Reshaping a nanobody against a DUF2794 protein

The target was a DUF2794 domain-containing protein from Alphaproteobacteria, with this sequence: MAENTHRITPPEPRIAFHKTELQPILDVYGRLVMAGKARDYAIGMHKDVAIFAIFRRHAENPTWRIEKQPHLANMQGQYVVYGQAGQVLRRGRELAQVLRVFDRSRFRVIE

The site spanned a helical surface, running from Lys19 through Leu22, Gln23 and Leu26 to Val33 and Met34, and a strand region carrying Asp40, Tyr41, Ile43 and Met45. Loop residues such as His58 completed it.

The binder was a nanobody, which began as: EVQLVESGGGLVQPGGSLRLSCTTSTSVSSFLMVGWYRQAPGKQRELVASILMNGNKIYADSMKGRFTISRDNARNTVFLEMNNLTTEDTAVYYCNAHLLARSGGSERYWGQGTQVTVSS

The predicted pose of the binder on its target:
């Protein structure tokens, strides 16, 4: 019971990714790095959303954003990937299904 | 609270080798990911190599075959062995760790960096 002290109440809870979510997200990030499509990432924890932003080049805007939006969990799904223009690339209830948008074929379809 | 201490940087001739070390103040079992980024003057920071909690290794495409990442869990240390260095590898190399925070989130921590200079 080492944590049995009065704590300062935090001003507001923040939405975050759990480790079971972050591990597959980081696996995707790693594949994108190895394919030359990503160089870094950033993480945001906010009142209504958790964001994993992936950066490819010198652009100031992320190339992709992976978001967790718990208020949509019982609707079209709490997980979403946005593209560079802010368009929804995929949304769903299961993170693994949503992350399939990063399969190799989607990035090398140009002939 | 988390400290990352880099060592092993320095001046080396083209074709030479260096071994970078990153010692952490916390158990490596707390890492979701730990590894190395670099930033050359006038360039964006880029991943060099990382190792995930499950042991999987990530190498940036341009570093394939020349760099090797490894870890020693008993010493809380991650190594980057760099071989066949060229002047294009000149940069500040940063250790970076992604850990679960006690407050229920996750955070990335950075070391102060170690300079690697490759010149004749």

Residues are numbered sequentially along each chain, without an antibody scheme. Every gain, loss and structure described here was computed rather than measured. Each variant made one or more swaps in the incumbent, the best nanobody so far, and was compared with it.

The first variant, L52E, changed a CDR2 leucine that grazed the target's Leu26 and Asp27. It ranked lower than the starting design. No reliable pose emerged, but a carboxylate would plausibly be unwelcome beside a hydrophobic side chain and another acid.

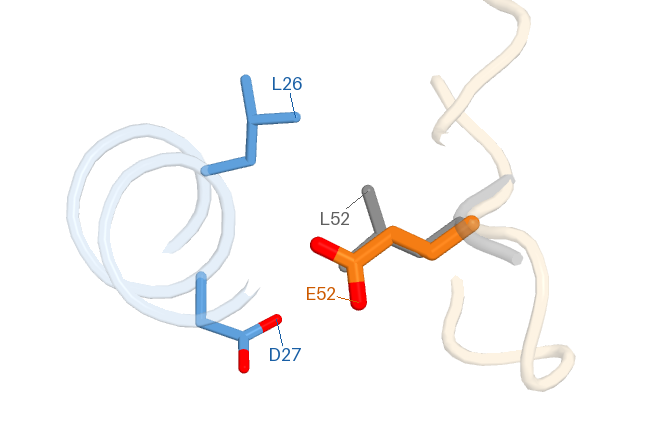
L52E is overlaid on the incumbent's pose, with the old side chain gray, the new one orange, and target Leu26 and Asp27 blue. In every panel, a dashed line is a polar contact in that particular model; a bond that most other predictions lack is treated as absent in the text.

L32M altered a CDR1 leucine that rested against the target's Leu22. The result was a predicted loss, with the binding geometry uncertain. Methionine is also hydrophobic, so leucine's shorter, branched shape may have mattered.

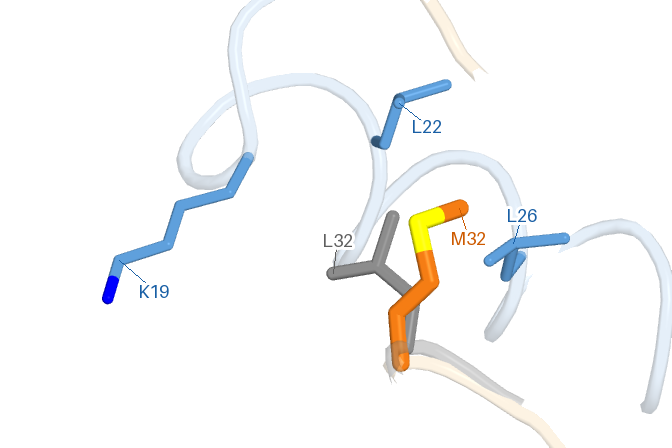
L32M is overlaid on the incumbent's pose near target Lys19, Leu22 and Leu26.

The next variant combined L32F, Y59W and G105K. Besides the contact with target Leu22, these involved CDR2's Tyr59, just reaching target Met34, and CDR3's Gly105, skimming target Ala16 and Met45. The set was expected to reduce affinity greatly and could not be placed with confidence. Added bulk may have crowded the interface, though no single swap could be blamed.

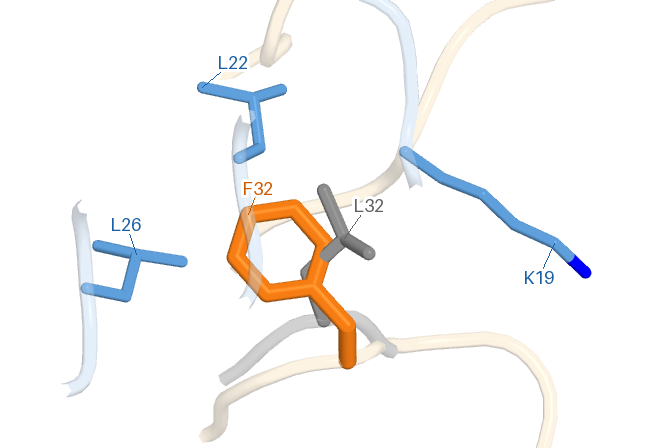
L32F is superimposed on the incumbent's pose beside target Lys19, Leu22 and Leu26.

N56A, H98A and S106V came together. In CDR3, His98 lay against the target's Leu22, Tyr41 and Ile43 and hydrogen-bonded to that tyrosine, while Ser106 brushed target Leu22, Ile43 and Met45. CDR2's Asn56 had no consistent partner. This variant ranked far lower and lacked a dependable pose. Removing the histidine was the likeliest cause, since alanine can neither fill the ring's space nor replace its hydrogen bond, but that swap was not tested alone.

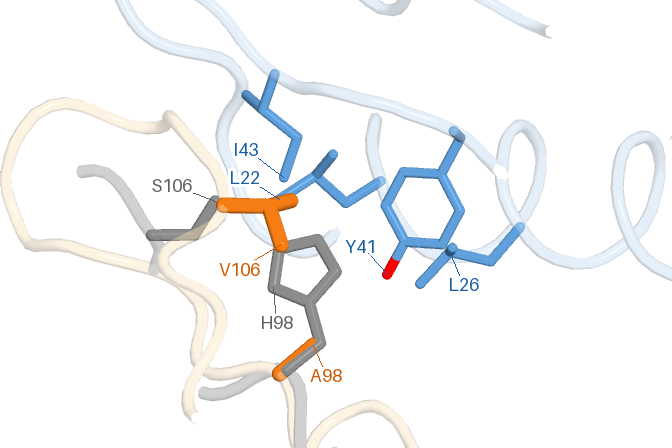
H98A and S106V are overlaid on the incumbent's pose with target Leu22, Leu26, Tyr41 and Ile43.

M53F replaced a CDR2 methionine that made no lasting contact with the target. It brought a large predicted gain and became the incumbent. The new ring lightly touched the target's Lys19 and Gln23, while the nanobody's Leu100 lost its packing against that lysine. A rigid ring may cover the carbon-rich stems of these polar side chains better than flexible methionine, although such faint contacts did not explain the size of the gain.

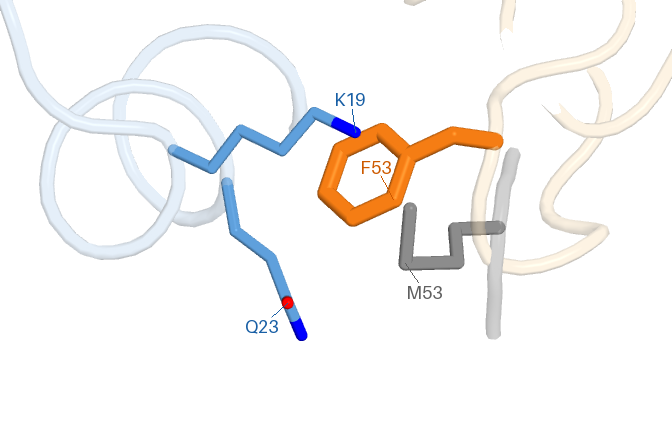
M53F is shown with target Lys19 and Gln23.

With Phe53 carried forward, a variant introduced L32Y, H98L and L100I. The nanobody's Leu32 now leaned on target Leu22 and Leu26, its His98 engaged Tyr41 and Ile43, and its Leu100 only grazed Leu22. The combination was computed to be strongly unfavorable, and its placement was unresolved. Leucine cannot supply histidine's hydrogen bond, and tyrosine may have been too large for the leucine patch.

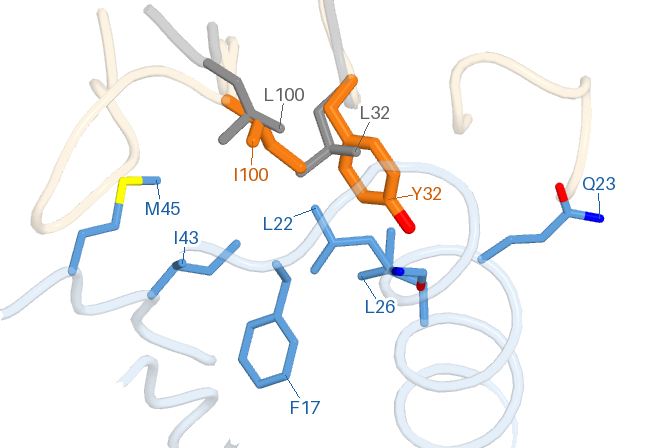
L32Y and L100I are overlaid on the incumbent's pose among target residues including Leu22, Leu26 and Ile43.

Another grouped M33I, G105W and S106I. CDR1's Met33 sat against the target's Leu26 and Tyr41, while in CDR3 Gly105 brushed target Met45 and Ser106 packed against it. A large predicted loss followed, without a trustworthy pose. Enlarging adjacent loop residues might have distorted CDR3, but the individual effects could not be separated.

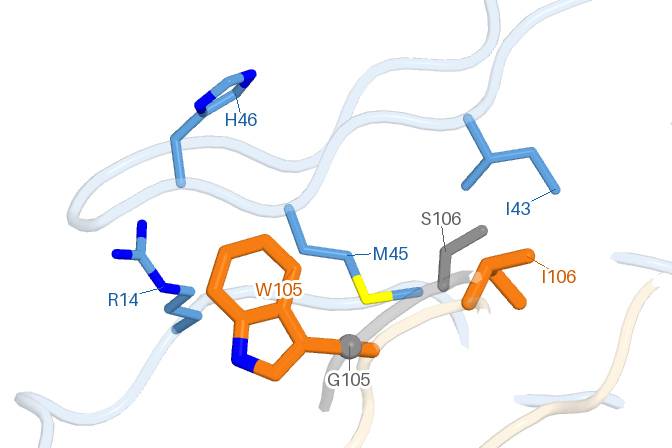
S106I and G105W are superimposed on the incumbent's pose near target Arg14, Ile43, Met45 and His46.

G105W was then made alone, at the glycine that skimmed target Met45. It ranked lower than the incumbent. The tryptophan made only glancing contact with the target's Arg14 and Met45, and the nanobody shifted position. Glycine's backbone freedom may have been traded for little useful packing. The milder loss suggested that one or both of the other swaps had added to the preceding result.

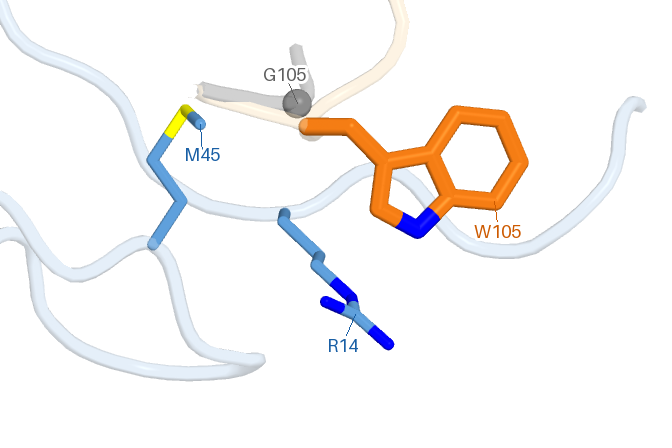
G105W appears beside target Arg14 and Met45.

N54T, I58T and R108H spanned both parts of the site. In CDR2, Asn54 grazed target Gln23, and Ile58 covered target Tyr29, Gly30 and Val33. CDR3's Arg108 formed a salt bridge with target Asp40, lay against target Tyr41 and hydrogen-bonded to its backbone. The variant was expected to reduce affinity sharply, and no clear pose was found. Threonine offers less hydrophobic surface than isoleucine, and short, mostly neutral histidine would probably lose the salt bridge.

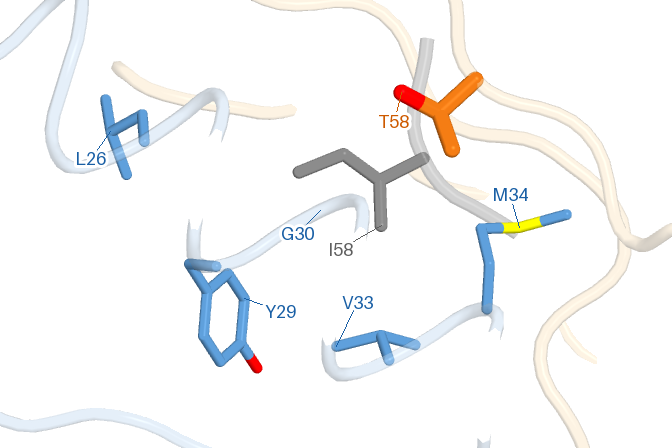
I58T is shown with target Leu26, Tyr29, Gly30, Val33 and Met34.

L52F, I58S and L100M all faced the helical surface. The nanobody's Leu52 rested on target Leu26, its Ile58 on the patch around Gly30, and its Leu100 just reached Leu22. Together the swaps ranked far lower, leaving the new contacts unknown. Glycine leaves a shallow hollow on a helix, which small, polar serine may have covered poorly, though the other swaps could also have contributed.

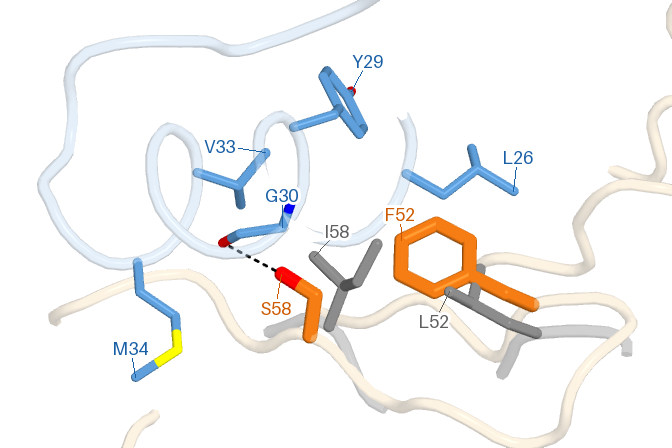
I58S and L52F appear with target Leu26, Tyr29, Gly30, Val33 and Met34.

The following variant carried L32W, N56Y and R108H. In the incumbent, Leu32 met the target's Leu22 and Leu26, Asn56 hydrogen-bonded to target Asp27, and Arg108 held target Asp40 and Tyr41. The predicted loss was large, with no settled pose. Crowding by the aromatic rings and the loss of polar bonds were both plausible causes.

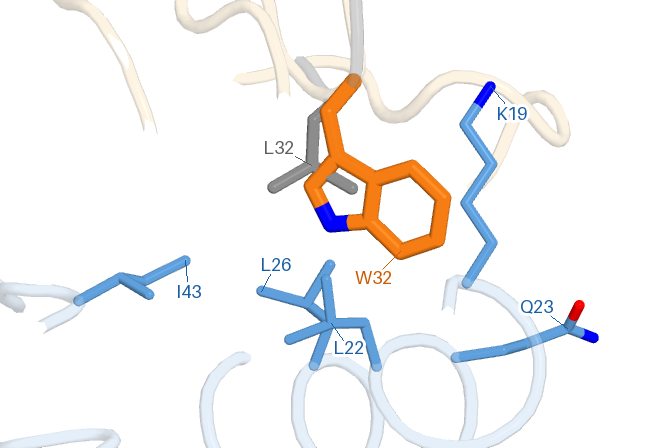
L32W is overlaid on the incumbent's pose near target Lys19, Leu22, Gln23, Leu26 and Ile43.

F53R, H98W and G104W changed the ring near target Lys19 and Gln23, the histidine bonded to target Tyr41, and a CDR3 glycine brushing target Ala16 and Met45. They were computed to be highly unfavorable. The geometry was uncertain, but arginine could have been repelled by the lysine, and either tryptophan might have lacked room.

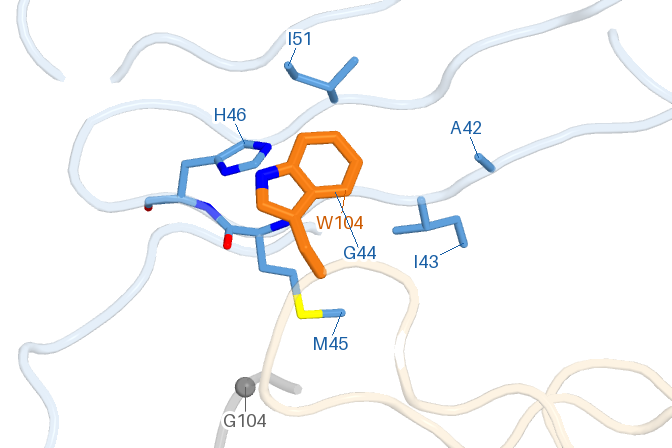
G104W is superimposed on the incumbent's pose beside target residues including Ile43, Gly44 and Met45.

F53Q changed only the phenylalanine that lightly touched target Lys19 and Gln23. It ranked far lower and gave no convincing pose. Since both methionine and glutamine fared much worse than phenylalanine, the position seemed to favor a flat, hydrophobic ring over a flexible chain.

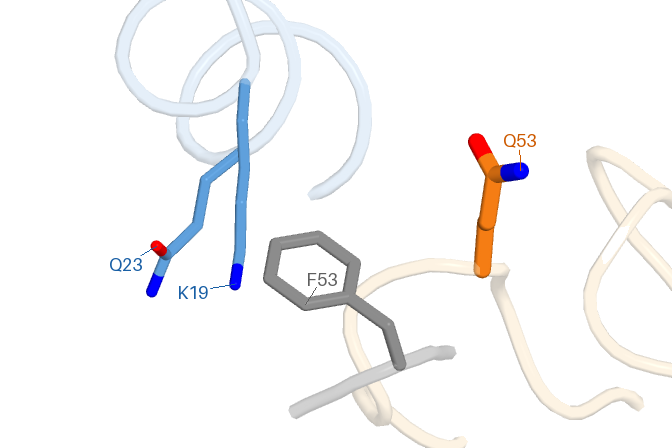
F53Q is shown beside target Lys19 and Gln23.

R108W replaced the arginine that paired with target Asp40 and gripped target Tyr41. On its own, the swap was expected to reduce affinity greatly. No firm pose was obtained, but tryptophan cannot form a salt bridge, suggesting that packing surface was no substitute for arginine's charge and reach.

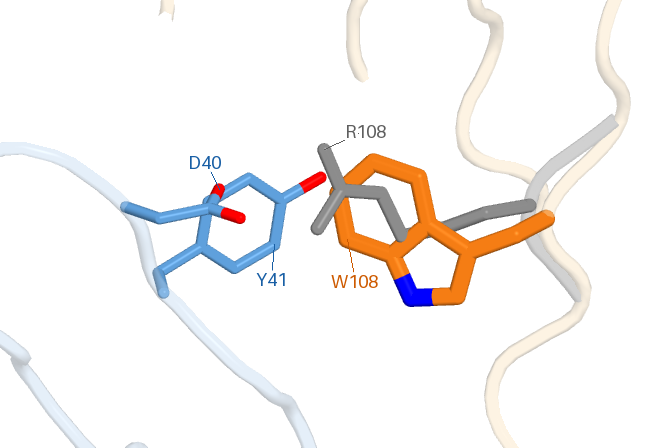
R108W is overlaid on the incumbent's pose with target Asp40 and Tyr41.

L52I exchanged the leucine resting on target Leu26 for its isomer. It was expected to enhance affinity, and Ile52 joined Phe53 in the incumbent. The isoleucine kept the contact with target Leu26, and the neighboring Phe53 now packed there too. Moving the side chain's branch closer to the backbone may have let the ring settle against the helix.

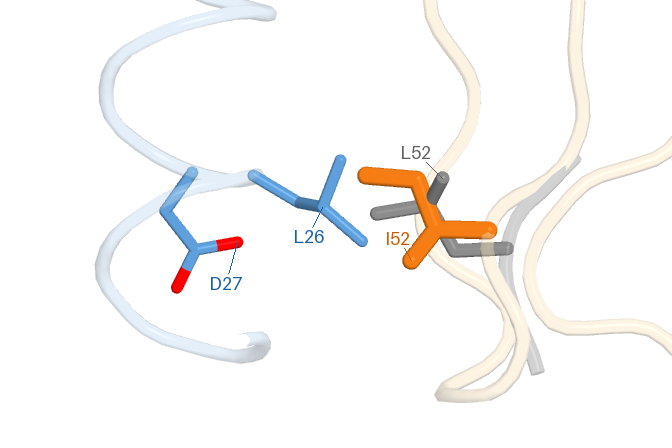
L52I appears with target Leu26 and Asp27.

I52W, F53A and Y59W all lay in CDR2. There Ile52 contacted target Leu26, Phe53 spread across target Lys19, Gln23 and Leu26, and Tyr59 grazed target Val33 and Met34. The outcome was a large predicted loss, with no reliable placement. Alanine removed the ring, and the tryptophans may have been too bulky to compensate, although each swap's share was unknown.

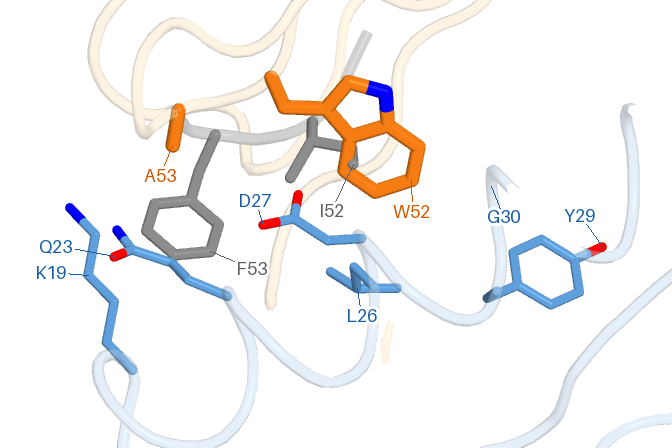
I52W and F53A are shown among target residues including Lys19, Gln23 and Leu26.

M33I, K57P and A101D placed a swap in each CDR. The nanobody's Met33 lay against target Leu26, Tyr29 and Tyr41, whereas its Lys57 and Ala101 had no regular partners. The combination was computed to be favorable and became the incumbent. Ile33 retained packing only with target Tyr41, Pro57 made no steady contact, and Asp101 just reached target Met45. The nanobody's Asn56 also lost its hydrogen bond to target Asp27. These contacts did not explain the gain. Proline might have stiffened CDR2, but no swap could be credited alone, and M33I had also appeared in a much lower-ranked combination.

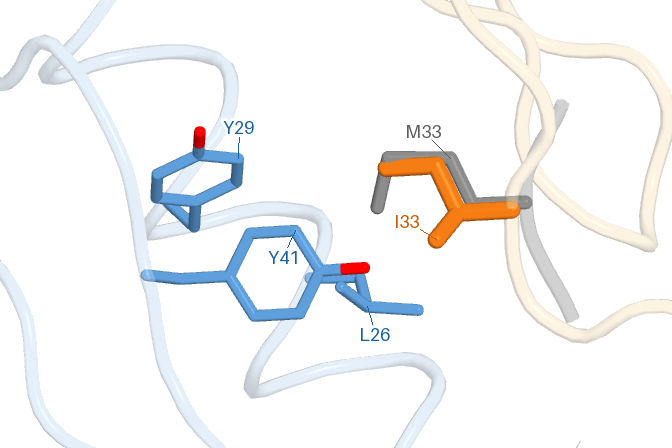
M33I is shown with target Leu26, Tyr29 and Tyr41.

N54I replaced a CDR2 asparagine that by now both packed against and hydrogen-bonded to target Gln23. The variant ranked far lower. Isoleucine merely brushed the glutamine, so the loss probably reflected removal of the amide that had bonded to it.

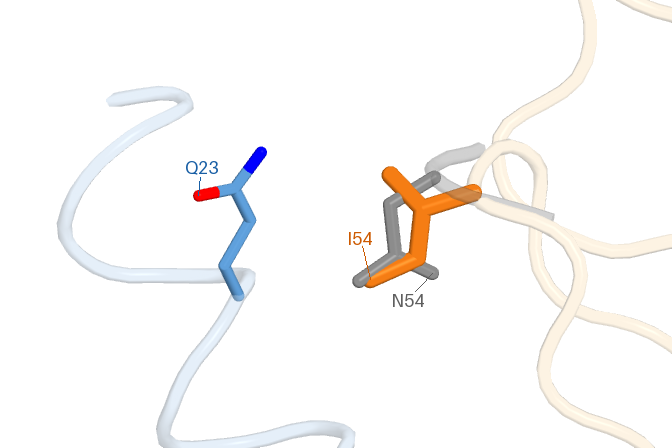
N54I appears beside target Gln23.

The best design overall carried M33I, L52I, M53F, K57P and A101D. It ranked far higher than the start, and its interface was predicted with confidence. Its sequence was: EVQLVESGGGLVQPGGSLRLSCTTSTSVSSFLIVGWYRQAPGKQRELVASIIFNGNPIYADSMKGRFTISRDNARNTVFLEMNNLTTEDTAVYYCNAHLLDRSGGSERYWGQGTQVTVSS

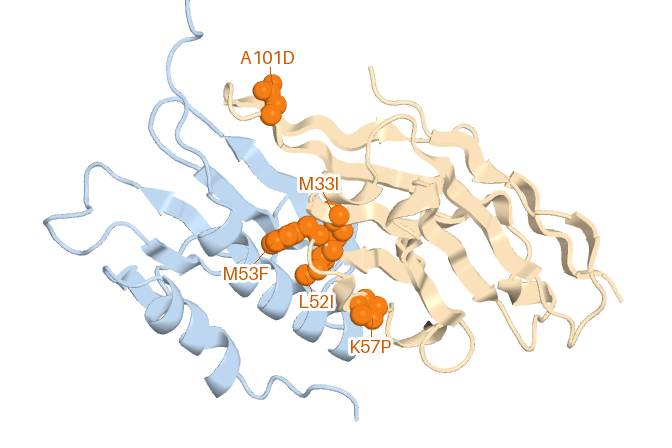
The final complex is shown with the target pale blue, the nanobody pale orange, and side chains that differ from the start as orange spheres.

Along the target's helical surface, the predictions favored closely fitted hydrophobic side chains on the nanobody: Leu32 against target Leu22 and Leu26, Ile52 and an aromatic Phe53 sharing target Leu26, and Ile58 over target Tyr29, Gly30 and Val33. Beside them, they favored a polar Asn54 to hydrogen-bond with target Gln23.

Along the strand, they favored the nanobody's positively charged Arg108 opposite target Asp40 and its hydrogen-bonding His98 at target Tyr41, with Ile33 packed against the same tyrosine and Ser106 bonded to the backbone of target Ile43. Evidence for nanobody positions 33, 58, 98 and 106 came only from combined swaps. Framework residues also contributed modelled contacts, including Tyr37 with target Asp40, Leu47 with target Val33 and Gln44 with target His58, but were never varied.

The predictions argued against an acid at nanobody position 52, methionine at 32, a flexible chain in place of the ring at 53, and hydrophobic replacements for the polar partners at 54 and 108. Every variant that introduced tryptophan ranked lower, suggesting that this target rewarded close fit and preserved polar bonds more than added bulk.